Researcher: The target is a UspA-domain universal stress protein from Alteromonadales: MSLKHILMPVDLAFNELVEREVSMALKLLDDDGVIDILFVDDTASHRRMAITAVSDRLTEKHSATELAVQAMFDAIIPKWNRGRCIIRHGAVSDEVVAQAKKSNADAIVMASAKPKFRSYLLGSNAAKIVRHAHCSVFVVR

The starting antibody Fv, numbered sequentially along its heavy (H:) and light (L:) chains, is: VH: QVQLVQSGAEVKKPGASVKVSCKAFGYTFTSYNIHWVRQAPGQGLEWVGWIDPYKGNTNYAQKFQGRVTMTRDTSISTAYMELSRLRSDDTAVYYCARFVKKFKAMDIWGQGTMVTVSS VL: DIQMTQSPSSVSASVGDRVTIACRASESVVNVLNWYQQRPGKAPQLLIYAASTLQSGVPSRFSGSGSGTDFTLTINSLQPEDFATYYCQQSFEEYSTFGGGTKLEIK

Predicted structure:
Amino acid sequence: MSLKHILMPVDLAFNELVEREVSMALKLLDDDGVIDILFVDDTASHRRMAITAVSDRLTEKHSATELAVQAMFDAIIPKWNRGRCIIRHGAVSDEVVAQAKKSNADAIVMASAKPKFRSYLLGSNAAKIVRHAHCSVFVVR
Amino acid sequence: QVQLVQSGAEVKKPGASVKVSCKAFGYTFTSYNIHWVRQAPGQGLEWVGWIDPYKGNTNYAQKFQGRVTMTRDTSISTAYMELSRLRSDDTAVYYCARFVKKFKAMDIWGQGTMVTVSS
Amino acid sequence: DIQMTQSPSSVSASVGDRVTIACRASESVVNVLNWYQQRPGKAPQLLIYAASTLQSGVPSRFSGSGSGTDFTLTINSLQPEDFATYYCQQSFEEYSTFGGGTKLEIK
């Protein structure tokens, strides 16, 4: 298996497993392989903000999110392996599967559940991603 | 046998330049970056920079910017490091090392080249 | 730049002892942390890469642990050939940074 491109979904609020995810991705990658990170913004206020937002407020929130995701990318992915830092809006599992296909990712590396979730359960997003992804999915506990 | 063989010791005066060579044996020279690391007598290891022998691009430690030039000749599998405007605190053993991108580590080191800068 | 701090700067120990050496990064390097051994008058040799993976041919009495900013090299049952200087080094960035070294001496 030649892995040149890994997609790594991330969560800004729940990132306690992120170093384990990166370590797994680095072990899987070929010498010149890259890691893309993907943040999917699916906040409950997403639709309400779009409807009621004055353009300045919505733009300000998007800029802050972009900076936070970029800061995470730079902090967790070795410079030698940096691919793209990607932000999408929508349902997490749908956007992850779609991005992996669009990018022709060789694998997805992700956390099994958020740290505050029961450890014996696979989160609903992870389960949907495993079921629907076109590529191998590596789930880190 | 994989190895890196460096040029011999050099004695230089302040203000001169030195060029150290590092010849690769037993592997595909252009597949691995070459890092240069120096060690002053009794001191620790100090990173100088690297060269990608395939592309020829380089990355130098800020301390050496403007004084160091790294080159290579792929026809003879040899990397070079030239340090200019030498001063007495440039006295050190200069090592080349092969960098393995998968490991992000220097797995094979040359034997070192002593460069002495004295009046 | 990411700075690497080693402690102690030197340690005296006897053959058969267990020795630990610490390395601390000023910023997270995840697991991209290597350990090198340098015997007197010799070039450094790679011992451990990716924080905990032994290089081929390295005895199993060596082990590495840690992630993020705090790392440890452990030598179990110290042998005469282990008296050397040990360096940690990060390659998380495209530049490399070495720790100051830890000299391991015979007590």

Modeller: All structures and binding outcomes here are computed predictions, not experimental measurements.

Researcher: What comes of the first trial, H:K104P in CDR-H3 with L:S91D in CDR-L3?

Modeller: The pair is predicted to bind worse than the start. H:Lys104 lies against target Pro78 and Trp80 and hydrogen-bonds to Asn81; proline keeps only the Trp80 contact. L:Asp91 retains serine's backbone bond to Trp80 and adds packing and hydrogen bonding there. Hydrogen bonds also shift elsewhere, but the gains apparently fail to cover the losses.

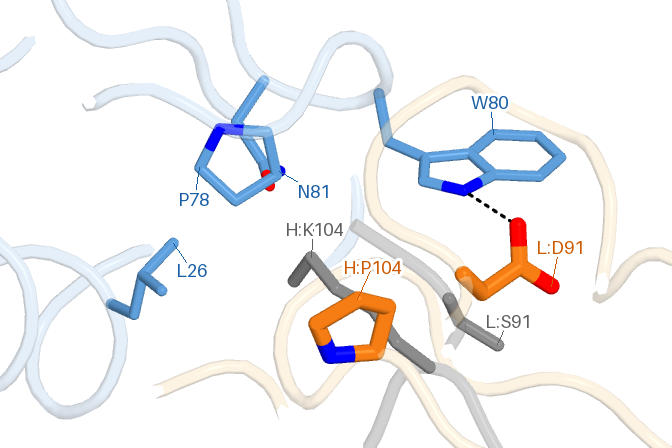
H:K104P and L:S91D appear with target Leu26, Pro78, Trp80 and Asn81, with old side chains gray, new ones orange and target residues blue. Each close-up shows one of several predicted models, with close polar atoms joined by dashes; the discussion ignores those that don't recur across predictions.

Researcher: And H:K104Y alone?

Modeller: It is predicted to bind far worse, with no reliable placement on the target. A rigid aromatic ring probably cannot reproduce lysine's flexible stem for packing and charged tip for hydrogen bonding.

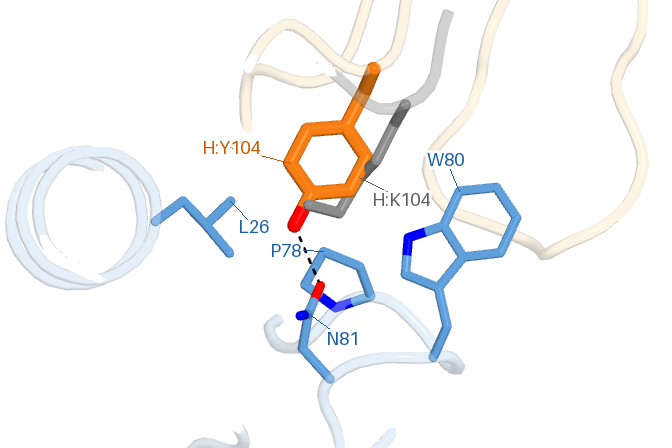
H:K104Y is shown beside target Leu26, Pro78, Trp80 and Asn81.

Researcher: What about H:K104A with L:S28V in CDR-L1?

Modeller: Predicted binding is far worse, and the pose is uncertain. Alanine lacks lysine's reach toward target Asn81, while valine lacks the hydroxyl that lets L:Ser28 hydrogen-bond to target Glu19. Either loss could matter.

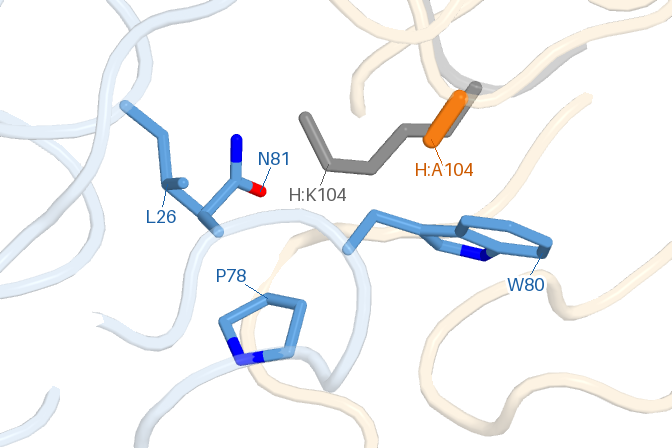
H:K104A is drawn with target Pro78, Trp80 and Asn81.

Researcher: How does L:F92R in CDR-L3 fare?

Modeller: This edit is predicted to bind far worse. L:Phe92 rests on target Ala75, Ile76, Ile77 and Pro78, and its backbone bonds to that of Lys79. Arginine yields no dependable pose, plausibly because its charge suits this nonpolar patch poorly.

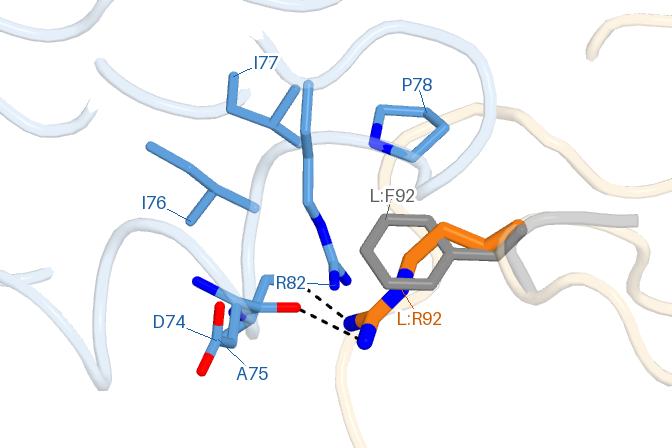
L:F92R appears with target Asp74 through Pro78 and Arg82.

Researcher: Suppose L:F92L comes with L:V30D in CDR-L1?

Modeller: That variant is predicted to bind far worse, and its contacts cannot be trusted. L:Val30 normally sits against target Glu19, Val22 and Ile76, so aspartate would face a like charge and hydrophobic neighbours. Leucine stays nonpolar but lacks the flat ring; its separate effect is unknown.

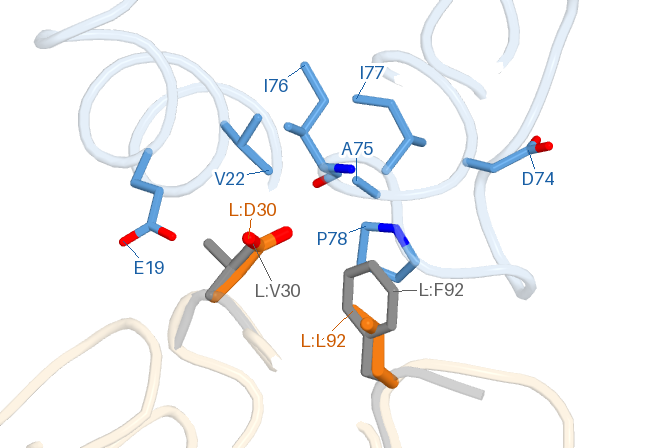
L:F92L and L:V30D are overlaid on the earlier pose, near target Glu19, Val22 and Asp74 through Pro78.

Researcher: What do L:N31E and L:V32A do in CDR-L1?

Modeller: Together they make predicted binding far worse, leaving no convincing pose. L:Asn31 only grazes target Ser23 and Leu26, whereas L:Val32 packs against Pro78. Alanine may leave a gap there, though the added charge could also contribute.

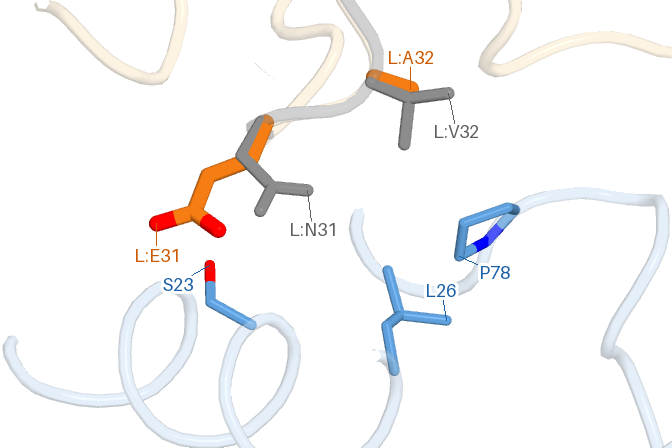
L:N31E and L:V32A are superimposed on the earlier pose, with target Ser23, Leu26 and Pro78.

Researcher: And L:F92R paired with L:E94D, both in CDR-L3?

Modeller: Again the design is predicted to bind far worse, with its placement unresolved. Aspartate shortens the side chain that lies along target Lys79 and Trp80, but the arginine alone already brings a large drop, so this says little about L:Asp94.

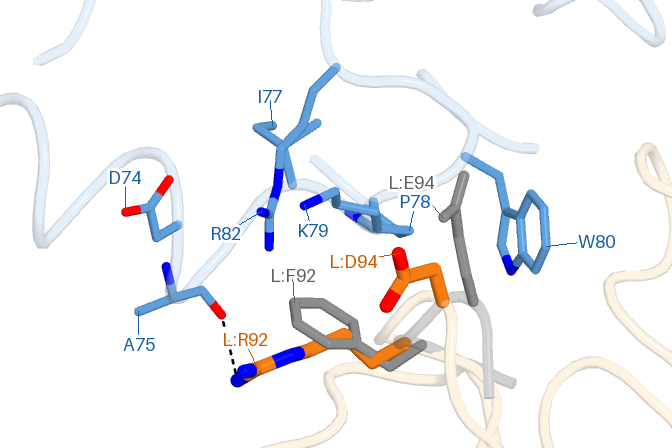
L:F92R and L:E94D are shown with target residues including Pro78, Lys79 and Trp80.

Researcher: What happens with L:V32L and L:F92G?

Modeller: Binding is predicted to be far worse, and no clear pose emerges. Both original side chains touch target Pro78. Glycine removes the ring and loosens the backbone, while the larger leucine might crowd the site.

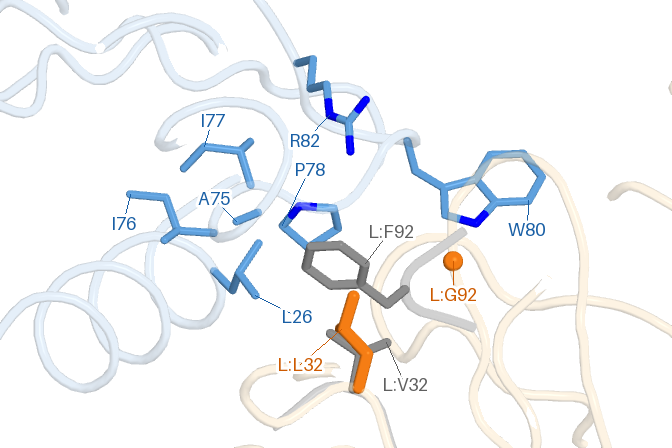
L:F92G and L:V32L are laid onto the earlier pose, around target Ala75 through Pro78.

Researcher: How about L:V30N with L:E94S?

Modeller: These are predicted to bind far worse, without a credible pose, so the start remains the running best. Asparagine brings a polar amide toward target Val22 and Ile76, and serine offers less surface to Lys79 and Trp80. Both could weaken packing.

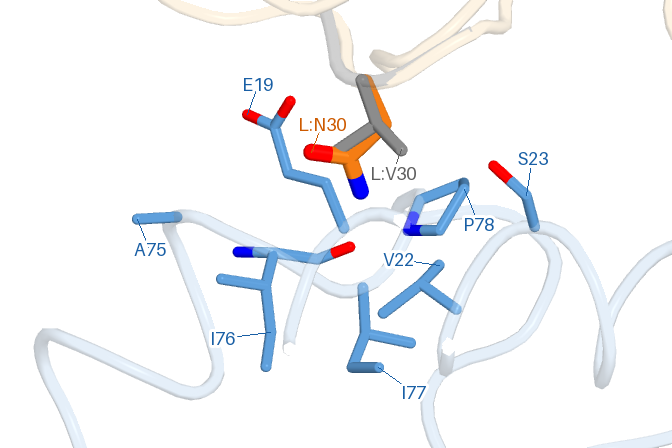
L:V30N is placed on the earlier pose, beside target residues including Glu19, Val22 and Ile76.

Researcher: What follows from H:F103Y and H:A105D in CDR-H3?

Modeller: This design is predicted to bind better and becomes the running best. Neither position holds a steady target contact before or after, although L:Ser67 gains a hydrogen bond to target Glu19. The more polar side chains might influence loop shape, but their contacts do not explain the gain.

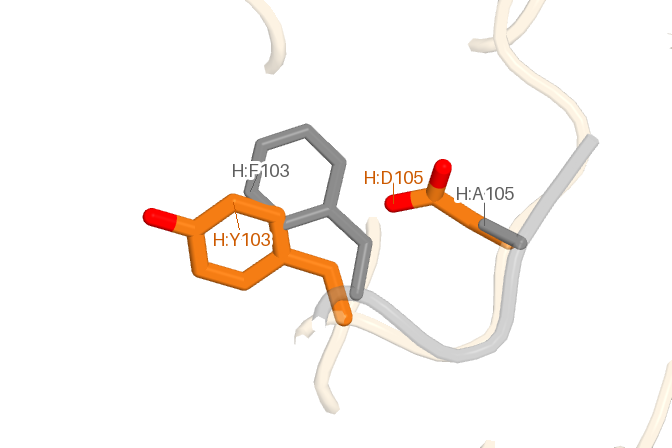
H:F103Y and H:A105D are shown with no target residue near enough to draw.

Researcher: With those carried forward, what does L:E93M in CDR-L3 do?

Modeller: Predicted binding is better, and the edit is kept. Methionine preserves the backbone hydrogen bond to target Trp80 and adds packing against Lys79, perhaps because its flexible, nonpolar chain suits lysine's hydrocarbon stem. Elsewhere, H:Lys101 comes to rest against target Asp31.

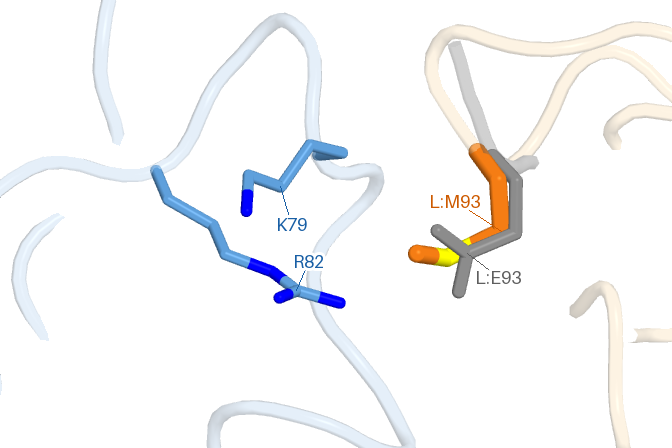
L:E93M appears with target Lys79 and Arg82.

Researcher: And L:S91V on that background?

Modeller: It is predicted to bind worse, so serine stays. The backbone bond to target Trp80 survives, while H:Lys104 gains packing on Pro78 and H:Lys101 loses it on Asp31. The branched side chain may nudge the loops, but the contacts give no clear cause.

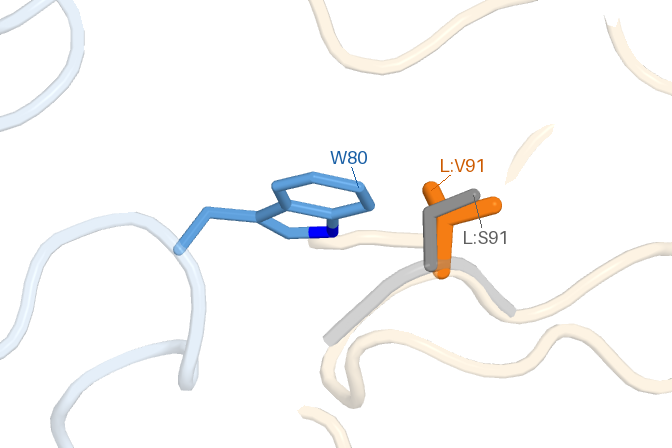
L:S91V is drawn beside target Trp80.

Researcher: What about L:N31T together with L:E94Y?

Modeller: The combination is predicted to bind better, and both edits join the running best. L:Asn31 by now hydrogen-bonds to target Ser23, whereas threonine merely brushes Ser23 and Leu26. Tyrosine, like glutamate, packs against target Lys79 and Trp80. Its broad ring may cover them better, but neither edit is tested alone.

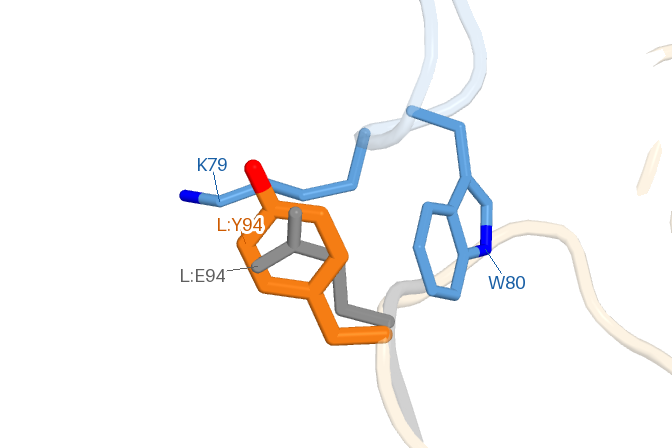
L:E94Y is shown with target Lys79 and Trp80.

Researcher: How do L:F92E and L:Y94M compare with that?

Modeller: They are predicted to bind far worse, with no trustworthy pose, and are dropped. Glutamate would put a charge on the target's nonpolar Ala75 to Pro78 stretch, and methionine removes the ring beside Lys79 and Trp80. Their effects cannot be separated.

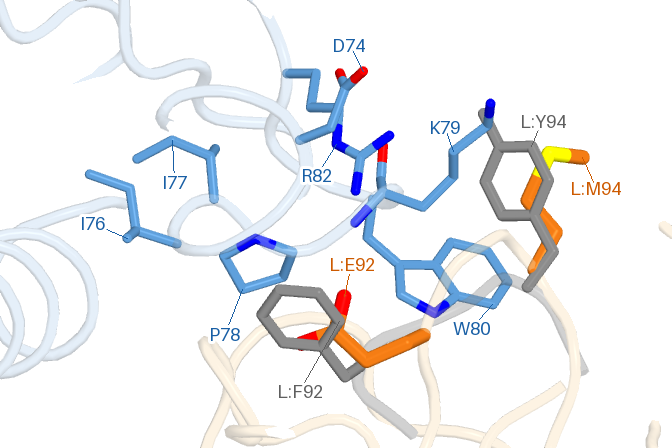
L:F92E and L:Y94M are overlaid on the earlier pose, with target residues including Ile76 through Trp80.

Researcher: Which design is best overall?

Modeller: The one carrying H:F103Y, H:A105D, L:N31T, L:E93M and L:E94Y is predicted to bind far better than the start, with a confidently modelled interface: VH: QVQLVQSGAEVKKPGASVKVSCKAFGYTFTSYNIHWVRQAPGQGLEWVGWIDPYKGNTNYAQKFQGRVTMTRDTSISTAYMELSRLRSDDTAVYYCARFVKKYKDMDIWGQGTMVTVSS VL: DIQMTQSPSSVSASVGDRVTIACRASESVVTVLNWYQQRPGKAPQLLIYAASTLQSGVPSRFSGSGSGTDFTLTINSLQPEDFATYYCQQSFMYYSTFGGGTKLEIK

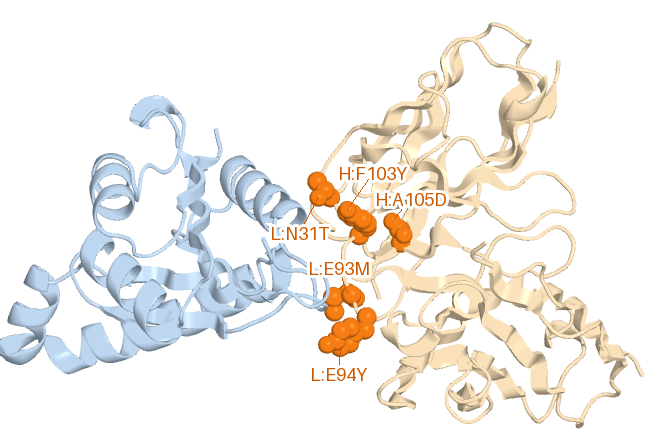
The final complex shows the target in pale blue, the binder in pale orange and the changed side chains as orange spheres.

Researcher: So what does this target want from a binder?

Modeller: The predictions favor nonpolar packing around target Ala75 through Trp80. L:Phe92 covers that stretch up to Pro78, helped by the compact L:Val30 and L:Val32. H:Trp50, H:Phe99 and L:Tyr94 bring aromatic rings to Trp80, and L:Met93 lies against Lys79.

They also favor polar partners around this core: the long H:Lys104 for target Asn81, the small L:Ser28 for Glu19, H:Lys102 for the backbone of Lys27 and Leu29, and H:Lys101 for a salt bridge with Asp32.

They argue against replacing L:Phe92, H:Lys104 or L:Ser91, since every variant doing so is predicted to bind worse. Making L:Val30 polar or resizing L:Val32 also looks unfavorable, though that evidence comes only from paired edits.